# Substitutions in an antibody Fv modeled against a phage ABA sandwich domain

A lysine on one helix stood out at the chosen site of the target, a phage ABA sandwich domain-containing protein from an unclassified Novosphingobium. It lay between a largely nonpolar helical face and a proline-containing loop, and the starting antibody Fv reached all three. All structures and binding effects described here were computed, and none was tested by experiment.

Target sequence: MSDTRQALEEAFKAIYPEPSREWETWDGARIAEQREEDKASFMRWNDWRICKEARFRRFLDAEAWTDAAMCLVPESHRIVTLTEHVDRGGWYVKLAVHSPHKALPAVEAPTLALALAQACLKARENGDG

Starting Fv: VH: QVQLLESGAVLARPGTSVKISCKASGFDIKTKTMHWVKQRPGQGLEWIGGNLALDGYTMYDPKFQGRVTITADTSTSTVFMELSSLRSEDTAVYYCARELNYQFAYWGQGTLVTVSS VL: DIQMTQSPSSLSASVGDRVTITCKASQDIYDNLSWYQQKPEKAPKSLIYYADTLVDGVPSRFSGSGSGTDYTLTISSLQPEDFATYYCLQNDDSPLTFGGGTKVEIK

Backbone model:
């Protein structure tokens, strides 16, 4: 496994953690108390995540590192700057939230894929803890 | 609870090296950016560098490039800073910090490094 | 490198006063600025990030404002526990740079 592949996989796991499956240990009465709307929303999110992972892994298997990293960009965000620094080396990436527009801090890394992965991790850190 | 616990104070001679640690608990450092900040006695805060353990990549302030090495051991949840060729102006408190929401949300207690001849 | 010019370097004020501290960046930093409070012999504590977002648990008398290159920390009614040194930090681009600090002393 390349260092890039491993880094991208860890970023994906951090951004799209597997959902809790606590309900698999609940009895029928407790399951019945859960609102159907909440269960349906969870199921749609999990199905979306599984499809997202399948695309991501196809890119990884093809060694298409930048395309794999693009899978990590949140739907609420877009890339507003993407530049290779010829003189000092590496790649410079900035994301922005696009409603309302909010430019985020720059991220630098030795490759574009790693710069994107780092930028996406920072953008999604709110779920930590 | 998120906590950053730094190693104890160090007394060192000029020209030697020091390696200090920052043990993280309450989170996985693998996907978090950890920073080091220097503060000389009676002086302001100065950023040294930051490390994202995901790929082991470290950004340094050019002032410290070549003398500082920041590393992480994810199996022990510990970040390290090694400073070589110590000088008297390296006498300072060194803080580790965890970035969250684009700010340094959590700080270690600081490690005093004293360089004396 | 982005240079942060923080002013004043020190000030004295009375309890209840409105205190204003400014940071000026050498280029646009797109609100990527945070404010920290440091008491003697203690680690810094985060107050505000993204120019104006108050950290949970920080008293509402603290507020941040500004855009572009000019940013301000305001303490609306100074309390005895606000005696400390305050720093801004830009994190828009590496290297990350702190302002020089503002020591707030109670008269």
């Amino acid at each position: 496994m390349s260092d890039t592949r491993q880094a991208l996989e860890e970023a994906f796991k951090a951004i799209y953690p597997e959902p809790s499956r606590e309900w698999e240990t609940w009895d029928g009465a407790r399951i019945a108390e859960q609102r159907e709307e909440d269960k349906a929303s969870f199921m749609r999110w999990n199905d979306w995540r599984i499809c997202k992972e399948a695309r991501f892994r196809r890119f990884l298997d093809a060694e298409a590192w930048t395309d794999a990293a693009m899978c990590l960009v949140p739907e609420s965000h877009r890339i507003v700057t993407l530049t290779e620094h010829v003189d000092r080396g590496g790649w410079y990436v900035k994301l922005a939230v696009h409603s309302p527009h909010k430019a985020l801090p720059a991220v630098e890394a030795p490759t574009l894929a790693l710069a994107l992965a780092q930028a996406c991790l920072k953008a999604r850190e709110n779920g930590d803890g | 609870q998120v906590q950053l616990l730094e190693s104890g104070a160090v007394l060192a001679r000029p020209g030697t090296s020091v390696k200090i640690s920052c043990k993280a608990s309450g989170f996985d450092i693998k996907t978090k950016t950890m920073h080091w900040v220097k503060q000389r006695p009676g002086q302001g805060l100065e950023w040294i560098g930051g490390n994202l353990a995901l790929d082991g990549y470290t950004m340094y302030d050019p002032k410290f490039q070549g003398r500082v090495t920041i590393t992480a051991d994810t199996s022990t949840s510990t970040v390290f800073m090694e400073l070589s060729s110590l000088r008297s102006e390296d006498t300072a408190v060194y803080y580790c910090a965890r970035e969250l929401n684009y700010q340094f949300a959590y700080w270690g207690q600081g490690t005093l490094v004293t360089v004396s001849s | 490198d982005i240079q942060m010019t923080q002013s004043p370097s020190s000030l004295s004020a009375s309890v209840g006063d409105r205190v204003t501290i400014t940071c000026k960046a050498s280029q646009d930093i797109y609100d990527n600025l945070s404010w920290y409070q440091q008491k003697p012999e203690k680690a810094p504590k985060s107050l505000i990030y993204y120019a104006d977002t108050l950290v949970d648990g920080v008293p509402s008398r603290f507020s941040g404002s500004g855009s572009g290159t000019d940013y301000t920390l305001t303490i609306s009614s100074l309390q005895p526990e606000d005696f400390a040194t305050y720093y801004c930090l830009q994190n828009d681009d590496s290297p990350l740079t702190f302002g020089g600090g503002t020591k707030v002393e109670i008269k």

Residues were numbered sequentially along each chain, without an antibody numbering scheme. Binder residues are labeled VH or VL, and unlabeled residues belong to the target.

In the starting model, the lysine, K122, formed a salt bridge with VH E99. CDR-H1 and CDR-H2 covered the helical face around A14, L114, Q118 and L121, while VL lay along the loop from K102 to A106. Each round made one substitution in the running best, initially the starting Fv.

## Round 1. VL position 91

Scoring N to M at VL position 91 suggested much poorer binding to the target. In CDR-L3, the asparagine had packed against P105. With methionine, the complex could not be modeled reliably, so the new contacts were unknown. A longer side chain without the polar amide may have fitted badly beside the proline. The starting Fv remained the running best.

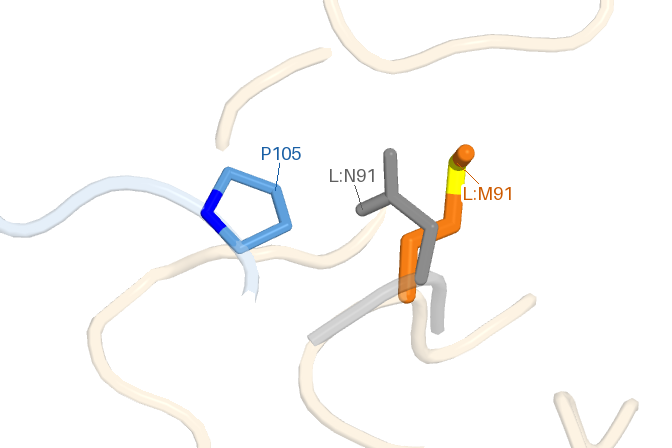
N to M at VL position 91 beside P105, with the old side chain in gray, the new one in orange and the target in blue. These views use one predicted model apiece and draw its polar contacts as dashes; the text follows the consensus of the predictions, so the two can differ.

## Round 2. VH position 32

As a result of K to Y at VH position 32, a great deal of predicted affinity was lost. This CDR-H1 lysine had only grazed E125, and the tyrosine variant gave no dependable binding geometry. So faint a contact did not explain the loss, although a positive charge may have suited the acidic end of the target. Lysine was kept.

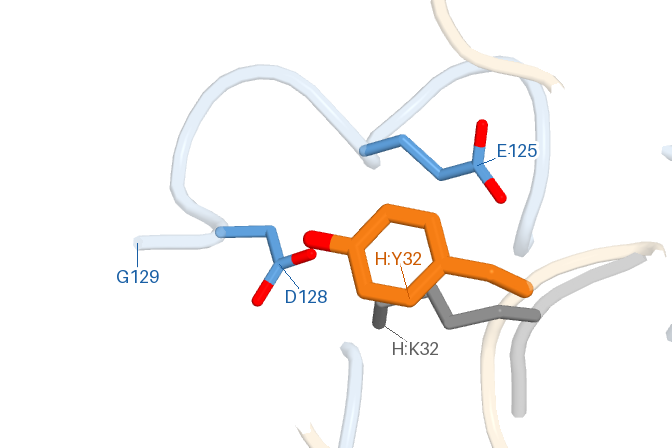
K to Y at VH position 32, overlaid on the earlier design's pose, with E125, D128 and G129.

## Round 3. VH position 57

With Y to F at VH position 57, the binder's predicted affinity held about steady. The CDR-H2 tyrosine had rested on A109 and P110, and phenylalanine kept both contacts while also reaching E108. The ring therefore seemed to do the packing, with little help from the hydroxyl. The substitution was not carried forward.

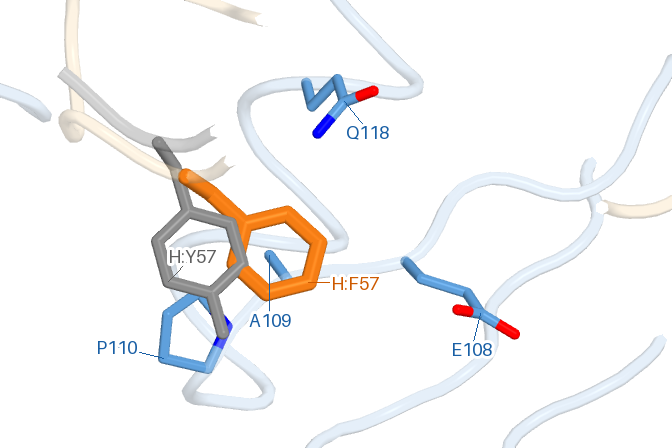
Y to F at VH position 57, with E108, A109, P110 and Q118.

## Round 4. VL position 32

Predicted binding after N to Y at VL position 32 was greatly reduced. Like VL N91, this CDR-L1 asparagine had lain against P105. No trustworthy placement emerged for the variant, and one plausible reading was that the target loop left too little room for an aromatic ring. Asparagine was retained.

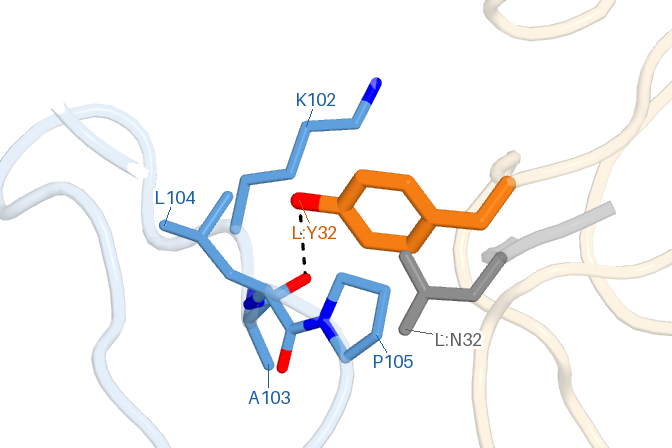
N to Y at VL position 32, with the target loop from K102 to P105.

## Round 5. VL position 50

Against the running best, the variant with Y to F at VL position 50 won on predicted affinity. The CDR-L2 tyrosine had packed against K102 and formed a hydrogen bond with the backbone of A103. Phenylalanine gave up that bond, stayed on K102 and gained contact with L104. Nonpolar packing against the leucine apparently outweighed the hydrogen bond, whose value would have been offset by the cost of taking a hydroxyl out of water. This variant became the running best.

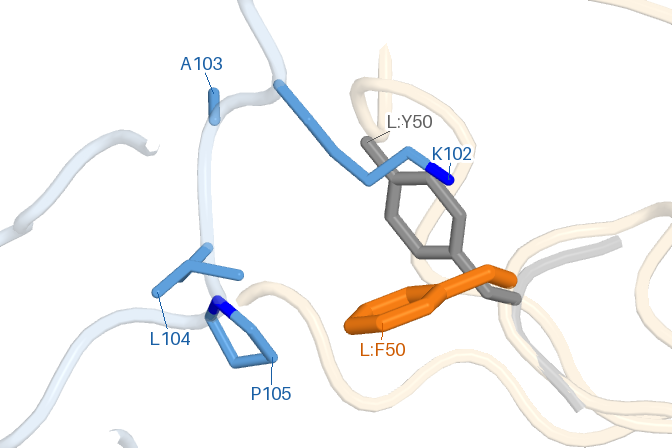
Y to F at VL position 50, with K102, A103, L104 and P105.

## Round 6. VL position 94

Scoring S to V at VL position 94 suggested poorer binding. Neither residue made a persistent contact with the target, so the contacts offered no explanation. A branched side chain might have altered the shape of CDR-L3, in which VL D92 engaged K94 and A106. Serine stayed in place.

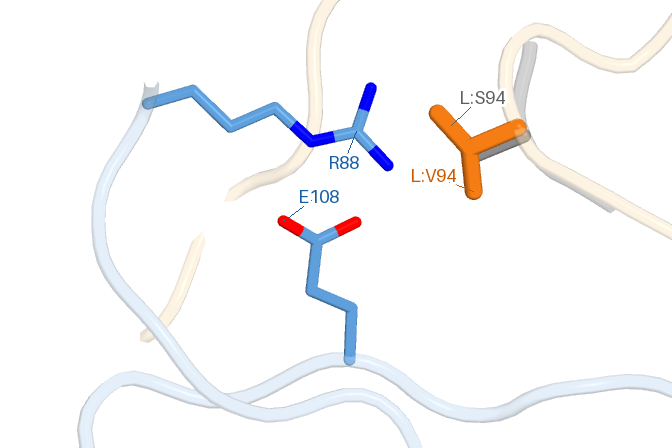
S to V at VL position 94, with R88 and E108.

## Round 7. VH position 55

As a result of D to I at VH position 55, predicted affinity was gained. In the running best, the CDR-H2 aspartate had packed on L114 but no longer showed the hydrogen bond to Q118 seen in the starting model. Isoleucine packed on both residues. Elsewhere, VH L54 gained contact with A11, and VH Y106 formed a hydrogen bond with the backbone of G129.

A carboxylate is costly to bury against leucine, so a branched hydrocarbon was probably the better match for this helix. The substitution was carried forward alongside VL F50.

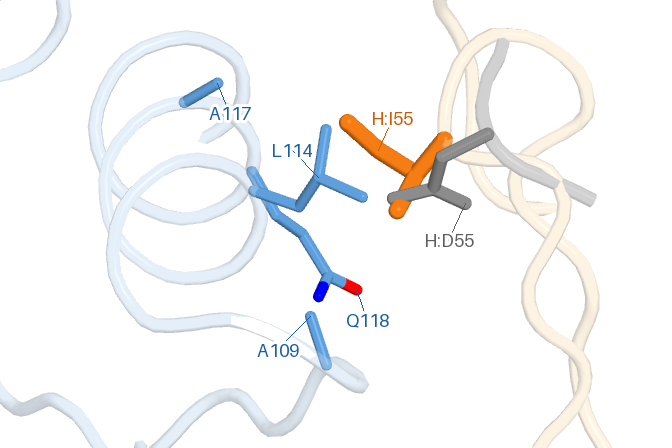
D to I at VH position 55, with A109, L114, A117 and Q118.

## Round 8. VH position 31

The binder was next modified by T to F at VH position 31, and its predicted affinity rose. By this stage, the CDR-H1 threonine only skimmed A14, L121 and E125. Phenylalanine settled against E10, A14 and L121, spanning two helices. Its larger ring likely covered nonpolar surface that threonine was too short to reach fully. The substitution joined the running best.

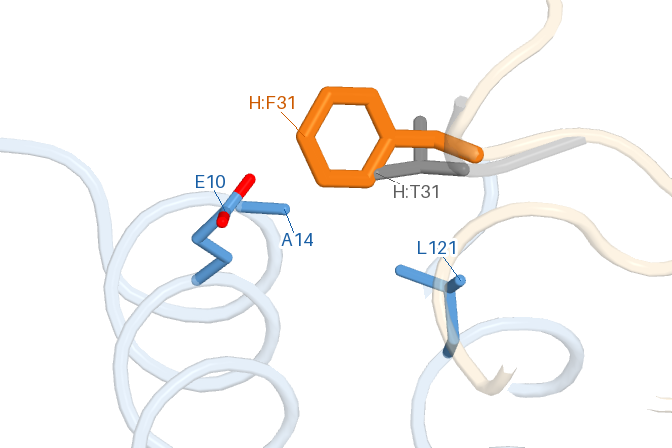
T to F at VH position 31, with E10, A14 and L121.

## Round 9. VH position 103

Modeled binding after Q to H at VH position 103 was essentially unchanged. Although this CDR-H3 position adjoined the interface residue VH Y102, neither glutamine nor histidine engaged the target consistently. Exchanging polar side chains away from the contact surface seemed to matter little, and glutamine was kept.

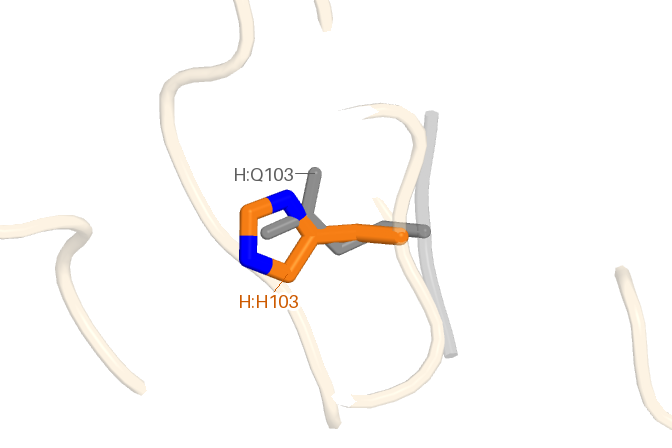
Q to H at VH position 103, with no target residue near enough to be drawn.

## Round 10. VL position 31

Against the running best, the variant with D to G at VL position 31 roughly tied on predicted affinity. The CDR-L1 aspartate had made no lasting target contact, and glycine merely brushed K102. The negative charge thus appeared to contribute little, despite the nearby lysine. The substitution was not adopted.

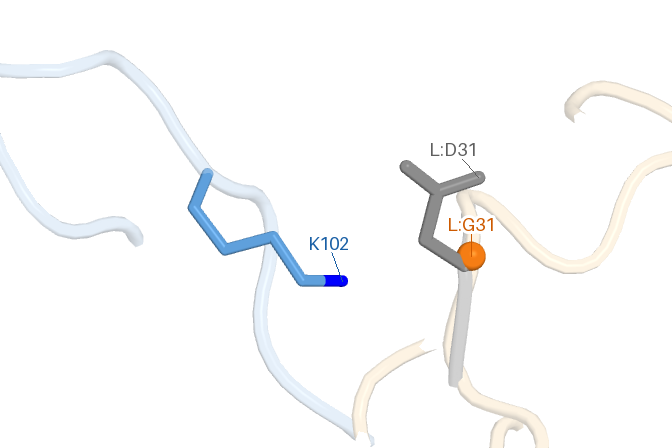
D to G at VL position 31, with K102.

## Round 11. VH position 100

Scoring L to K at VH position 100 suggested little change in binding. The CDR-H3 leucine had packed against E125 and G127, near the target's C terminus. Lysine exchanged those contacts for a salt bridge with D128. Ion pairs exposed to water often yield little net benefit, and this one may only have made up for the lost packing. Leucine was retained.

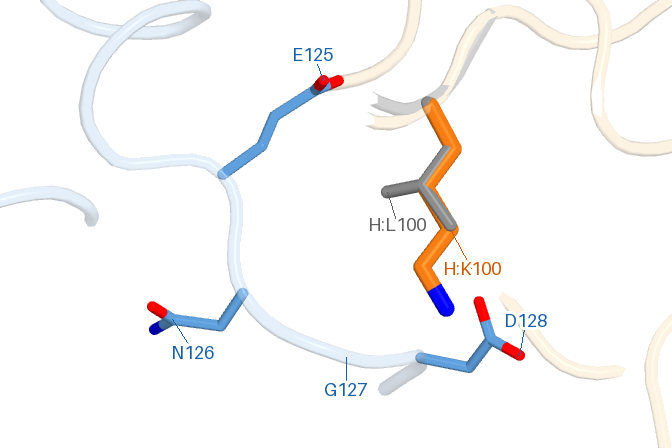
L to K at VH position 100, with E125, N126, G127 and D128.

## Round 12. VH position 99

As a result of E to Y at VH position 99, predicted affinity fell sharply. The CDR-H3 glutamate had both packed against K122 and paired with its charge. The tyrosine variant could not be positioned on the target with confidence. Removing the lysine's charge partner and adding bulk at the center of the interface could each have contributed. Glutamate was kept.

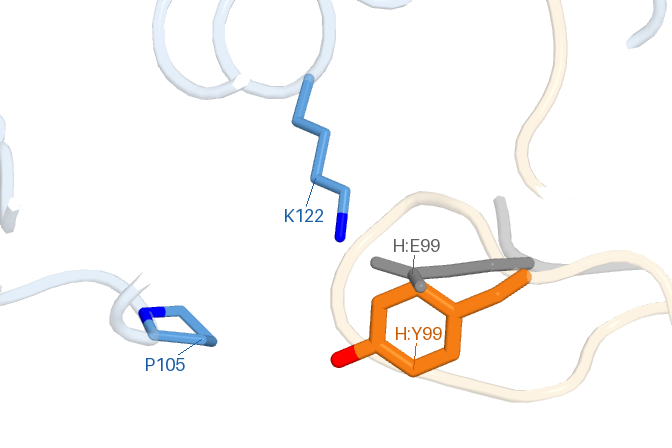
E to Y at VH position 99, overlaid on the earlier design's pose, with P105 and K122.

## Round 13. VH position 33

With T to V at VH position 33, computed affinity stayed about level. The two side chains are similar in shape, and both made only glancing contact with Q118 and K122 from CDR-H1. VH E99 lost its packing contact with K122 in the variant, without evident cost. The threonine hydroxyl seemed dispensable, but valine offered no advantage and was not carried forward.

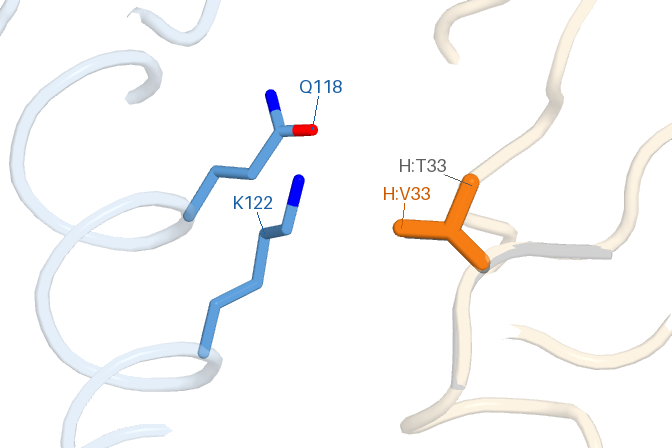
T to V at VH position 33, with Q118 and K122.

## Round 14. VL position 91

Predicted binding after N to R at VL position 91 was reduced. Arginine preserved the asparagine's packing on P105 but brought a positive charge close to K122. VH T33 gained a hydrogen bond to that lysine, while VH E99 stopped packing against it. VL Y30 also lost its contact with A103, and VL N32 lost the hydrogen bond it had been making to that residue's backbone.

Charge repulsion probably contributed, but uncharged methionine had fared badly too in round 1. Together, the two results suggested that long side chains fitted poorly here. Asparagine remained.

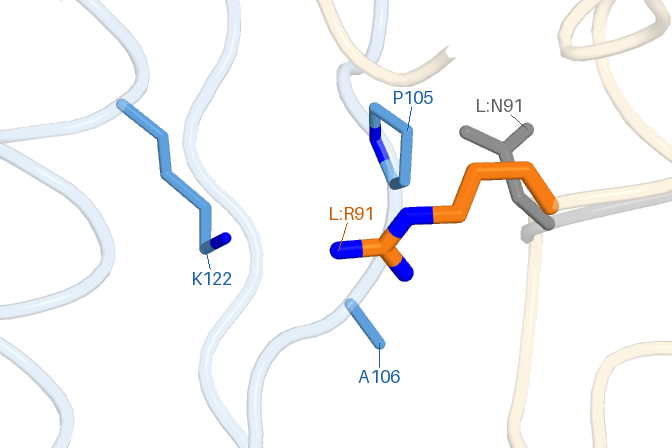
N to R at VL position 91, with P105, A106 and K122.

## Round 15. VH position 106

Against the running best, the variant with Y to W at VH position 106 came out about even on predicted affinity. The CDR-H3 tyrosine had by then made only marginal contact with D128, and tryptophan held no stable contact at all. At this edge of the interface, the larger ring apparently found nothing to cover. The substitution was not kept.

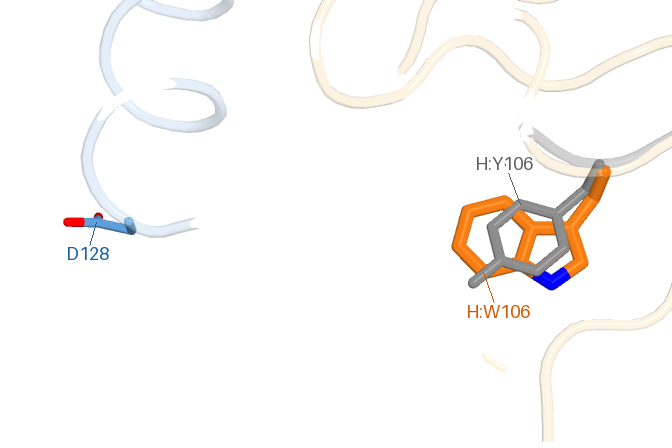
Y to W at VH position 106, with D128.

## The final design and the target's preferences

The best design overall combined Y to F at VL position 50, D to I at VH position 55 and T to F at VH position 31. It was predicted to bind far better than the starting Fv, and its interface was modeled with confidence.

Final Fv: VH: QVQLLESGAVLARPGTSVKISCKASGFDIKFKTMHWVKQRPGQGLEWIGGNLALIGYTMYDPKFQGRVTITADTSTSTVFMELSSLRSEDTAVYYCARELNYQFAYWGQGTLVTVSS VL: DIQMTQSPSSLSASVGDRVTITCKASQDIYDNLSWYQQKPEKAPKSLIYFADTLVDGVPSRFSGSGSGTDYTLTISSLQPEDFATYYCLQNDDSPLTFGGGTKVEIK

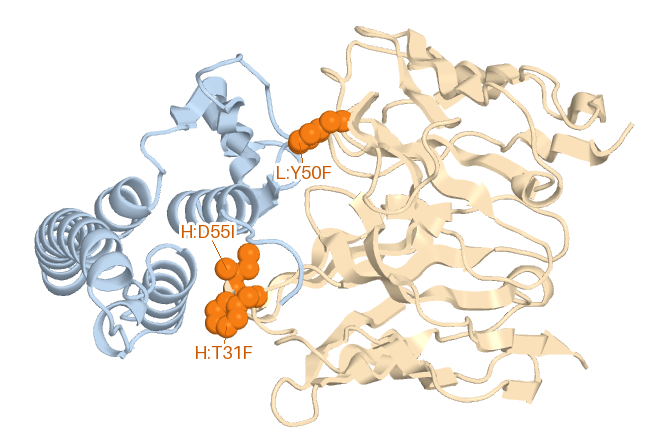
The final complex, with the target in pale blue, the binder in pale orange and the side chains that differ from the start as orange spheres.

The predictions favored nonpolar side chains where the target offered a leucine to pack against: VH F31 on L121 and A14, VH I55 on L114, and VL F50 on L104. Either tyrosine or phenylalanine served at VH position 57, over A109 and P110.

At the center, they favored keeping the acidic VH E99 opposite K122 and the compact asparagines at VL positions 32 and 91 beside P105. Lysine at VH position 32 and serine at VL position 94 were also preferred to the replacements tried, for less clear reasons. Further anchors were present in the model but never varied. VH Y102 formed hydrogen bonds with the backbone of K122 and A123, VL D92 paired with K94, and VH K30 paired with E10.

The models argued against long or bulky side chains beside P105, a positive charge near K122, and replacing that lysine's acidic partner with an aromatic ring. Substitutions at the periphery, even one that added a salt bridge, brought no predicted gain. Overall, the predictions favored a binder that preserved its polar center and covered the nonpolar patches on either side more fully.